Student: The target is an HNHc domain-containing protein from an uncultured Caudovirales phage: MKRSTIRRTIKHKDPVTPGVRELVLKRDRGCIASRIGMPGLCGSQFGPSPYPTLEIDHVNNAGLGKRGPSTQENLVTLCGLHHRMKTEQGRIWRPKINDYLSELYSES

The starting binder is a nanobody, numbered sequentially along its chain: QVQLQESGGGLVQAGGSLRLSCAASGNLSRIILMGWYRQAPGKERELVASIVGRSLTNYADSVKGRFTISRDNAKNTVYLQMNSLKPEDTAVYYCAAIDLDIDVPYGLSGGNYDYWGQGTQVTVSS

This is the structural model for those sequences.
Amino acid sequence: MKRSTIRRTIKHKDPVTPGVRELVLKRDRGCIASRIGMPGLCGSQFGPSPYPTLEIDHVNNAGLGKRGPSTQENLVTLCGLHHRMKTEQGRIWRPKINDYLSELYSES
Amino acid sequence: QVQLQESGGGLVQAGGSLRLSCAASGNLSRIILMGWYRQAPGKERELVASIVGRSLTNYADSVKGRFTISRDNAKNTVYLQMNSLKPEDTAVYYCAAIDLDIDVPYGLSGGNYDYWGQGTQVTVSS
């Protein structure tokens, strides 16, 4: 029996579900940094590694400091190193990630 | 299953040009990403150029301005036009692709591409 009343389990109105996480990881086949011209080798938040960690990034915000939706159209896979780069340089990289998503979801 | 077949490699003098082709065939559904990689003897395989969808291209710094990736409108063939070739461009060139519509097994995500070609040798003499 799961609790629906709240208090303890409310963290996010729209968390990334395990199913959506798996779909995004499979869609991207790993870190998408090289597909959008992010420099450097993949790795973790601690530096380059032949075995990078993989993280899910919310690409666009909903305004007022809120994250955008936790749907596949607003999520990408980045390794820990490149995820930190996107967070620190979002003005540069967010538009390029959106170009990537636009290509994925455009009708051909 | 998809097969990738590279062609257009060969021996060329420095300063010359080659055009590589990669034809995808088989049970195609939606190939969204294609790319060219190269591997010289004793070196790691490296990205040369990639194209996502119809128009999102990226290049290694070492080839910018000299190489152009393009894709035909039918999405079955990608090209790499290589101009102003240098001896340092000598390598086996591989085509690779991702098909968004295949169901990849969970936990096998070590590789970034679903399909690889067999490679084509490019040799640039000085």
């Amino acid at each position: 029996m799961k609790r629906s009343t709240i208090r303890r389990t409310i963290k996010h109105k729209d968390p990334v579900t395990p199913g959506v996480r798996e779909l995004v990881l499979k869609r991207d086949r790993g870190c998408i940094a090289s597909r959008i011209g992010m420099p450097g080798l993949c790795g973790s938040q601690f530096g380059p590694s032949p075995y990078p960690t993989l993280e899910i990034d919310h690409v666009n915000n909903a305004g007022l400091g809120k994250r955008g939706p936790s749907t596949q159209e607003n999520l990408v896979t980045l390794c820990g190193l490149h995820h930190r780069m996107k967070t620190e340089q979002g003005r540069i990289w967010r538009p390029k990630i959106n170009d990537y998503l636009s290509e994925l979801y455009s009708e051909s | 299953q998809v097969q990738l077949q590279e062609s257009g490699g060969g021996l060329v003098q420095a300063g010359g040009s080659l055009r590589l082709s990669c034809a995808a065939s088989g049970n195609l559904s939606r190939i969204i990403l294609m790319g060219w990689y190269r591997q010289a003897p004793g070196k790691e395989r490296e990205l040369v150029a990639s194209i996502v969808g119809r128009s999102l291209t990226n290049y290694a710094d070492s080839v910018k301005g000299r190489f152009t990736i393009s894709r035909d409108n039918a999405k079955n063939t990608v090209y790499l036009q290589m101009n102003s070739l240098k001896p340092e461009d000598t390598a086996v060139y591989y085509c690779a692709a991702i098909d968004l519509d295949i169901d990849v097994p969970y936990g096998l995500s070590g590789g970034n591409y679903d399909y690889w070609g067999q490679g084509t040798q490019v040799t640039v003499s000085s």

What is the site like?

Tutor: The nanobody's CDR1 and CDR2 meet a helical patch around target Arg35, Tyr100, Glu103 and Leu104, while CDR3 reaches target Lys26 and Arg29. Every structure and binding outcome here is computed, not measured.

Student: Does the p.Leu33Glu, p.Asn58Phe and p.Asp114Tyr variant retain less affinity than the starting design?

Tutor: Yes, far less is predicted. Originally, binder Leu33 rests on target Arg35, Asn58 hydrogen-bonds to the backbone of target Arg35 and Gly37, and Asp114 forms a salt bridge with target Arg29. Phenylalanine and tyrosine cannot reproduce that polar chemistry, but the variant has no reliable pose to reveal which loss matters.

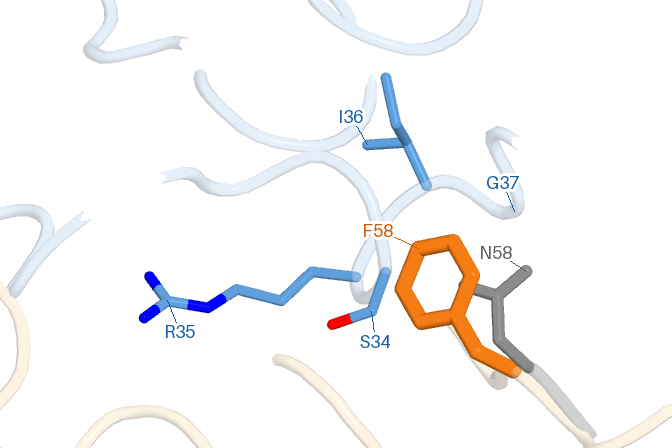
Binder p.Asn58Phe is overlaid on the earlier pose beside target Ser34 to Gly37, with the old side chain gray, the new orange and the target blue. Here and below, any dashes link polar atoms that lie close in one sampled model; some don't hold up in repeat predictions, and the text doesn't count them.

Student: What would you expect p.Ile102Leu with p.Gly107Ile to do to binding, if anything?

Tutor: Probably nothing. Either side chain at binder 102 only grazes target Arg29, and Ile107 merely brushes target Leu54, where glycine has no steady contact.

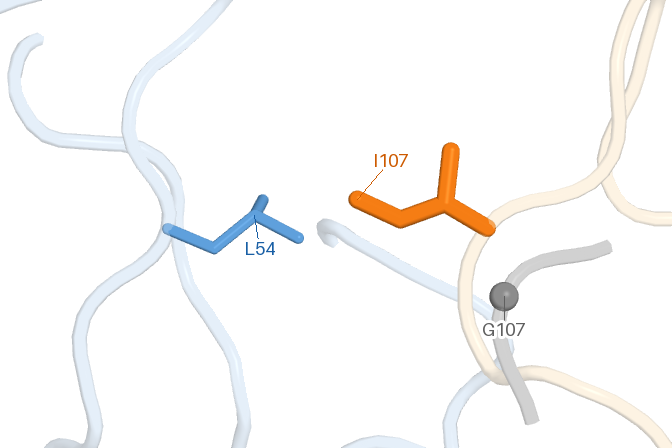
Binder p.Gly107Ile is shown near target Leu54, with the old binder overlaid on the new pose.

Student: Can p.Leu33Ile, p.Ile102Leu and p.Val104Thr together be regarded as beneficial?

Tutor: Yes, they are predicted to help, and this becomes the running best. Binder Ile33 keeps leucine's contact with target Arg35 and adds target Leu104, suggesting a better hydrophobic fit. Binder Thr104 lies against target Arg29 as valine does, and Leu102 stays peripheral. No substitution can take sole credit.

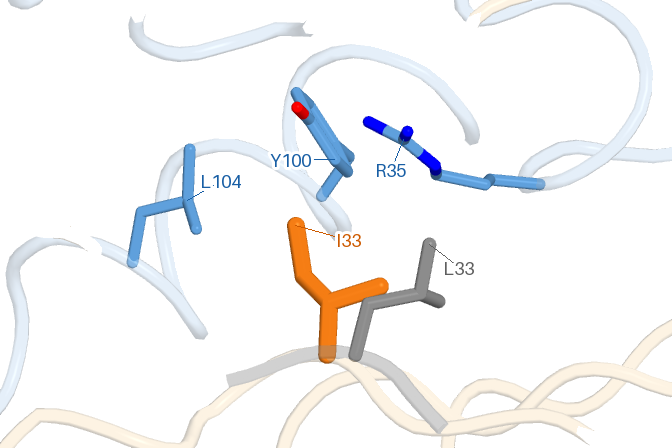
Binder p.Leu33Ile is shown with target Arg35, Tyr100 and Leu104.

Student: Is p.Ser109Arg with p.Asn112Gln a neutral change?

Tutor: No, it is predicted to be detrimental. Binder 109 touches the target only lightly either way, but Gln112 loses Asn112's backbone hydrogen bond to target Arg29. Binder Leu108 also loses its backbone pairing with target Cys31, so the longer side chains may displace CDR3.

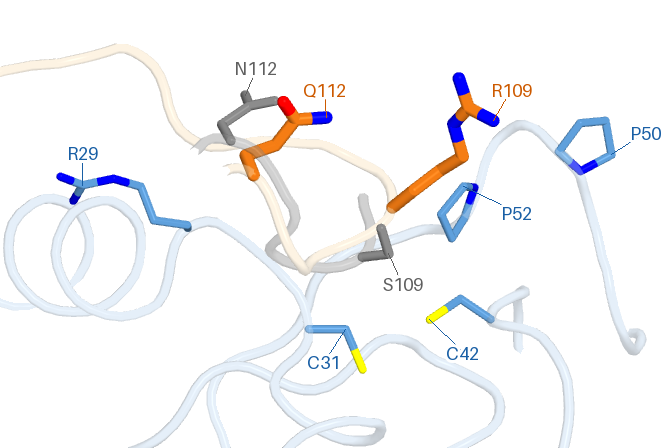
Binder p.Ser109Arg and p.Asn112Gln are shown with target Arg29, Cys31, Cys42, Pro50 and Pro52.

Student: After p.Ser29Ala, p.Asp99Asn and p.Ser109Ile, does the binder attach better?

Tutor: No, less well in the prediction. Binder Ala29 gives up a faint contact, and Asn99 keeps the backbone bond to target Arg29. Binder Ile109 shifts from around target Cys31 toward Pro50 and Pro52, and the pairing with Cys31 disappears again, perhaps because position 109 dislikes bulk.

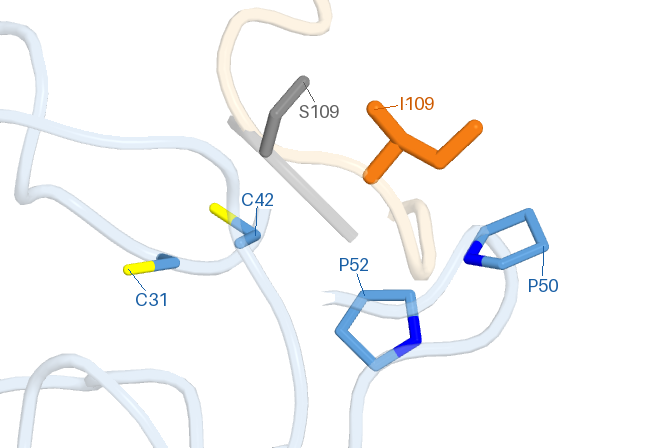
Binder p.Ser109Ile is shown with target Cys31, Cys42, Pro50 and Pro52.

Student: What is the net effect of p.Ser29Asn with p.Gly53His?

Tutor: A predicted net loss. Binder Asn29 has no lasting contact. Where glycine only skims target Glu103, His53 presses against it and target Ser108, and hydrogen-bonds to target Ser106. However, binder Asn58 loses much of its hold on target Arg35 to Gly37, a trade that may explain the loss.

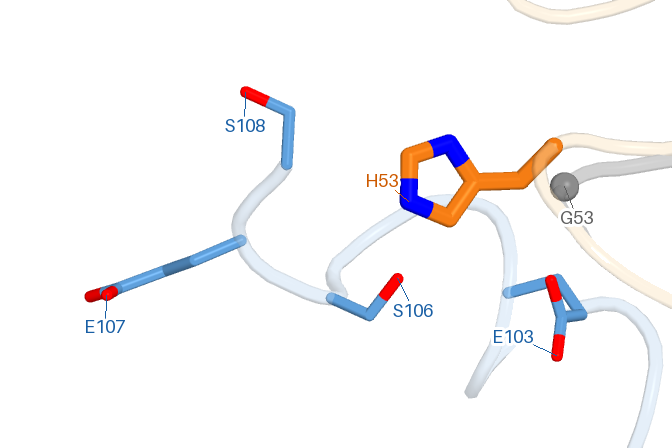
Binder p.Gly53His is shown with target Glu103, Ser106, Glu107 and Ser108.

Student: Does the p.Ile98Glu and p.Leu108Ser variant retain less affinity than the running best?

Tutor: Yes, less is expected. Binder Glu98 still lies against target Arg29 and adds salt bridges to it and Arg35. Binder Ser108 keeps its contacts with target Cys31 and Pro52, but binder Ile33 leaves target Leu104. The new charge pairs may not repay the lost hydrophobic surface.

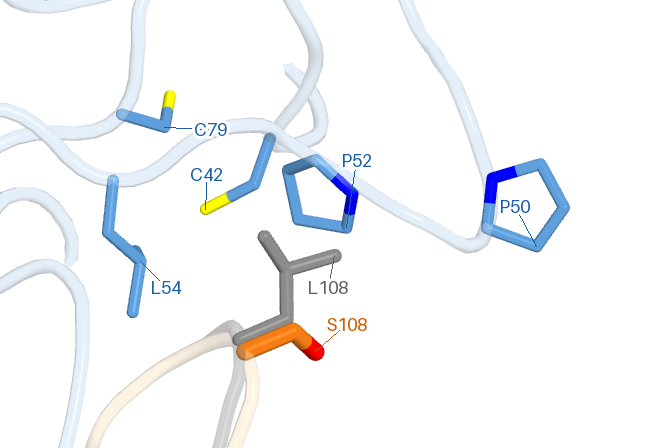
Binder p.Leu108Ser is shown with target Cys42, Pro50, Pro52, Leu54 and Cys79.

Student: What would you expect from p.Val52Asn with p.Thr104Gln?

Tutor: Probably much weaker binding, and no dependable pose emerges. Binder Val52 nestles among target Arg35, Tyr100 and Glu103, where a polar amide could be costly to bury. Glutamine might also disturb the fit of binder 104 against target Arg29.

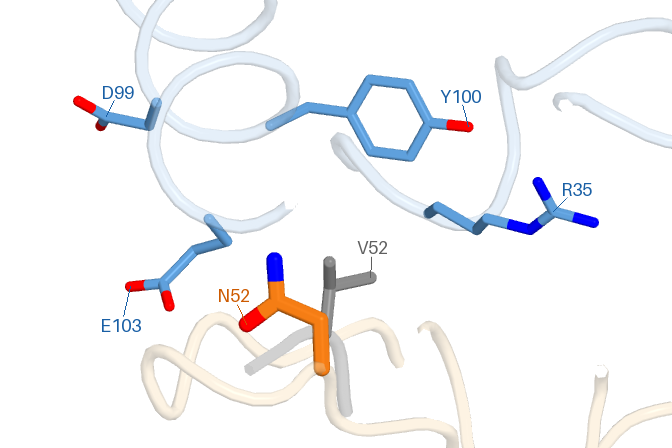
Binder p.Val52Asn is overlaid on the earlier pose beside target Arg35, Asp99, Tyr100 and Glu103.

Student: Can p.Gly53Arg with p.Asp99Ser be regarded as beneficial?

Tutor: No, the pair is predicted to be severely detrimental. Binder Gly53 sits beside target Glu103, and binder Asp99 bonds to target Arg29 through its backbone. Arginine may crowd the site or serine may alter the loop, but the variant's placement is too uncertain to tell.

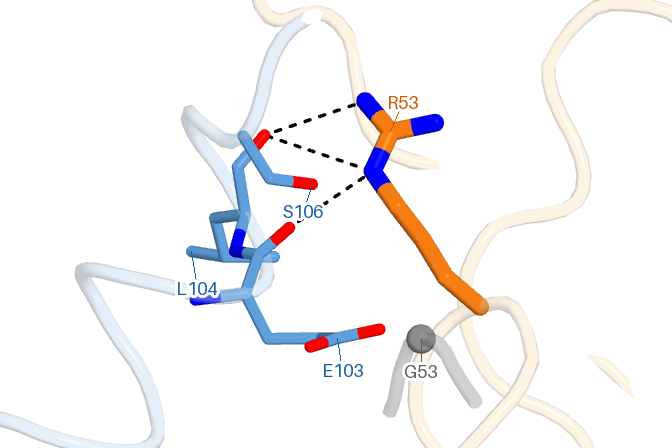
Binder p.Gly53Arg is shown with target Glu103, Leu104 and Ser106.

Student: Is p.Ser55Thr with p.Asn58Thr neutral?

Tutor: No, it is predicted to be beneficial and becomes the running best. Binder Thr55 hydrogen-bonds to target Glu103, which serine hardly reaches in the previous best. Binder Thr58 trades asparagine's bonds to the backbone of target Arg35 and Gly37 for one to Ser34, while lying along that whole stretch. Threonine's compact pairing of hydroxyl and methyl plausibly suits this surface.

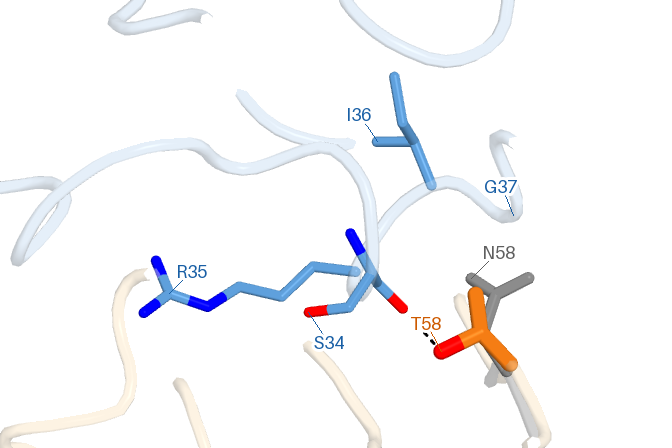
Binder p.Asn58Thr is shown with target Ser34, Arg35, Ile36 and Gly37.

Student: After p.Ile98Leu and p.Gly107Lys, does the binder attach better?

Tutor: No, far less well in the model. Binder Leu98 loosens isoleucine's contact with target Arg29, and Lys107 loses glycine's backbone pairing with it, possibly through charge repulsion. Binder Ile32 and Ile33 also lose contacts on the helical patch.

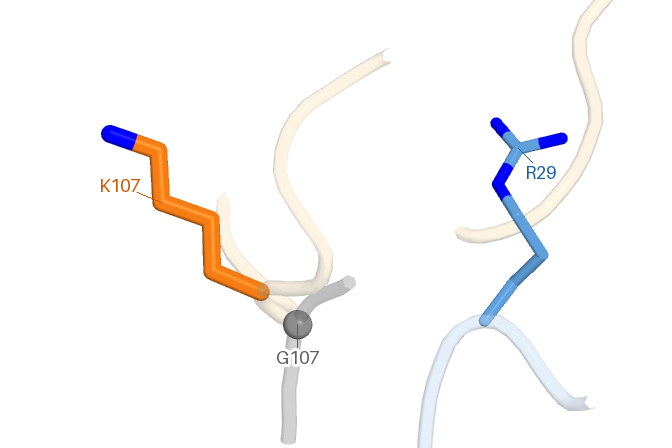
Binder p.Gly107Lys is shown with target Arg29.

Student: What is the net effect of p.Ile33Glu with p.Leu108Val?

Tutor: A large predicted loss. Binder Glu33 gains a salt bridge to target Arg35 but gives up isoleucine's contacts with target Tyr100 and Leu104, which suggests this spot prefers a hydrophobe. Binder Val108 keeps the backbone pairing with target Cys31 while moving from Cys42 to Pro52.

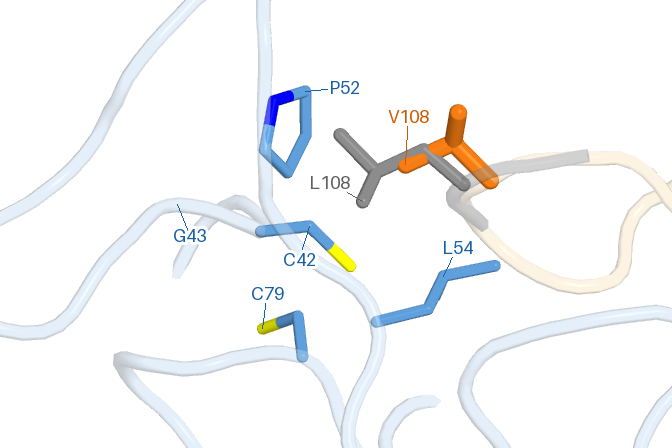
Binder p.Leu108Val is shown with target Cys42, Gly43, Pro52, Leu54 and Cys79.

Student: Does the p.Asp99Leu and p.Tyr113Leu variant retain less affinity than the running best?

Tutor: Yes, far less is predicted, with no trustworthy pose. Binder Asp99 holds target Arg29 through its backbone, and Tyr113 only brushes target Arg35. Those contacts don't explain so large a drop, though either side chain might support CDR3's shape.

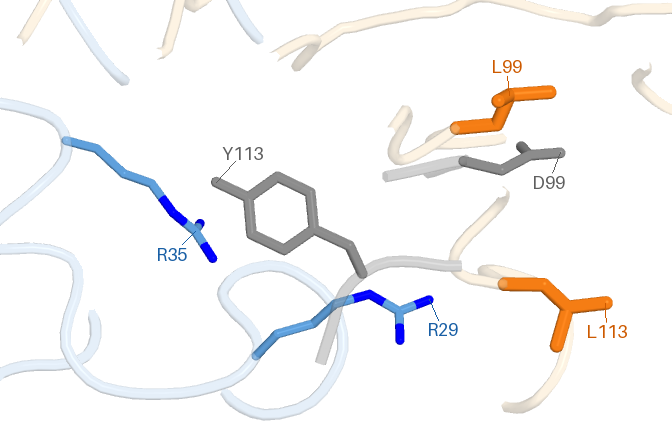
Binder p.Asp99Leu and p.Tyr113Leu are shown with target Arg29 and Arg35.

Student: What would you expect p.Ile32Asn with p.Gly110Tyr to do?

Tutor: Probably weaken binding. Binder Asn32 slackens isoleucine's contact with target Glu103 and Leu104. Binder Tyr110 reaches target Pro50 and Pro52 but forfeits glycine's backbone bonds to target Arg29 and Arg35, which may need a tight approach.

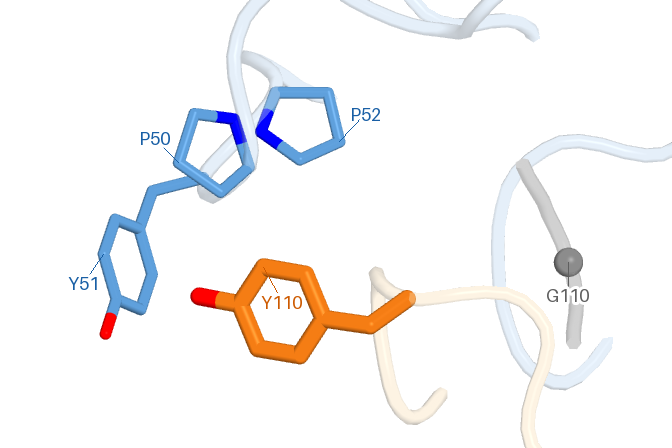
Binder p.Gly110Tyr is shown near target Pro50, Tyr51 and Pro52, with the old binder overlaid on the new pose.

Student: Can p.Leu108Tyr with p.Ser109Gly be regarded as beneficial?

Tutor: No, it is predicted to be inconsequential. Binder Tyr108 keeps the backbone pairing with target Cys31 and exchanges Cys42 for Pro52 and Leu54, so a large hydrophobe seems tolerated. Binder Gly109 makes the same light contacts as serine.

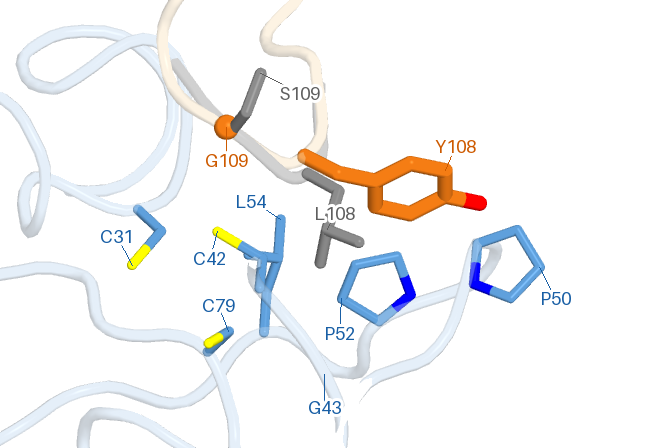
Binder p.Leu108Tyr and p.Ser109Gly are shown with target Cys31, Cys42, Gly43, Pro50, Pro52, Leu54 and Cys79.

Student: Is p.Gly107Ile with p.Ser109Asp neutral?

Tutor: No, it is predicted to be beneficial and becomes the running best. Binder Ile107 preserves the backbone pairing with target Arg29, Asp109 settles against target Cys42, and binder Tyr106 gains a hydrogen bond to target Glu22. These may outweigh the bonds to target Arg29 lost by binder Gly110 and Asn112. The earlier round with Ile107 is neutral, but its background differs, so Asp109 cannot take sole credit.

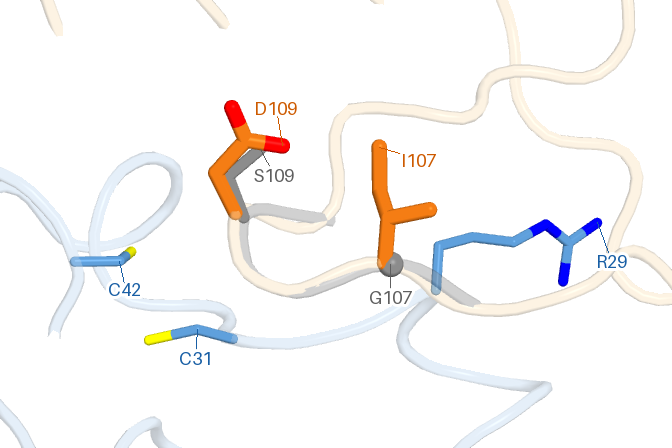
Binder p.Gly107Ile and p.Ser109Asp are shown with target Arg29, Cys31 and Cys42.

Student: After p.Ile32Trp, p.Val52Tyr and p.Gly110Ile, does the binder attach better?

Tutor: No, far less well by prediction, with no credible pose. Binder Ile32 and Val52 fit against the helical patch, and Gly110 bonds through its backbone to target Arg35. All three replacements are larger, so crowding is plausible.

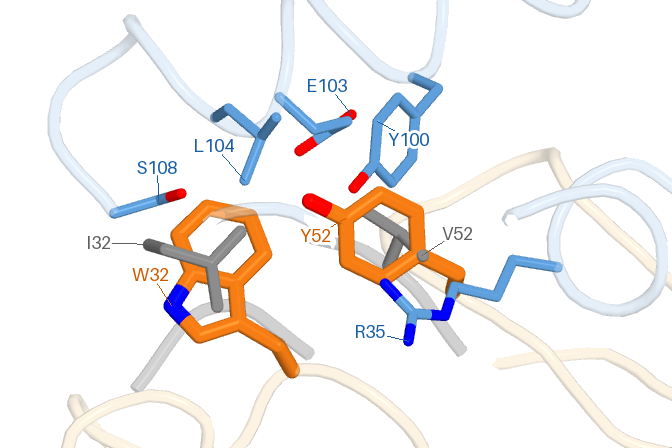
Binder p.Val52Tyr and p.Ile32Trp are shown with target Arg35, Tyr100, Glu103, Leu104 and Ser108.

Student: Which design is best overall?

Tutor: The one carrying p.Leu33Ile, p.Ser55Thr, p.Asn58Thr, p.Ile102Leu, p.Val104Thr, p.Gly107Ile and p.Ser109Asp. It is predicted to bind far better than the start, with a confidently modelled interface: QVQLQESGGGLVQAGGSLRLSCAASGNLSRIIIMGWYRQAPGKERELVASIVGRTLTTYADSVKGRFTISRDNAKNTVYLQMNSLKPEDTAVYYCAAIDLDLDTPYILDGGNYDYWGQGTQVTVSS

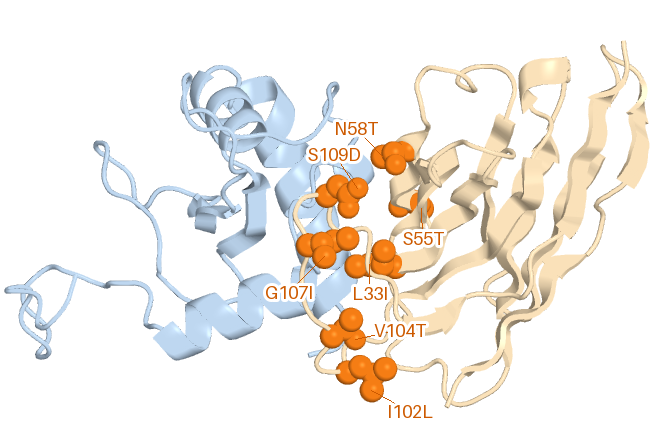
The final complex has the target in pale blue, the binder in pale orange and the side chains that differ from the start as orange spheres.

Student: What does this target want from a binder?

Tutor: The predictions favor modest aliphatic side chains at binder 32, 33 and 52 against target Arg35, Tyr100, Glu103 and Leu104, with Leu56 alongside. They favor threonine at binder 55 and 58, the latter bonding to the target backbone at Ser34.

In CDR3, they favor Ile98 against target Arg29, Tyr106 reaching target Glu22, and a large hydrophobe at 108. Binder Asp103 and Asp114 pair with target Lys26 and Arg29, while the backbone at binder 99, 107, 108 and 110 anchors on target Arg29, Cys31 and Arg35. Isoleucine at 107 with aspartate at 109 suits that arrangement.

Because substitutions come in groups, the cautions are inferences. The predictions argue against enlarging binder Gly53 or Gly110, replacing binder Asp99, putting positive charge at 107 or 109, and trading hydrophobic contacts for salt bridges.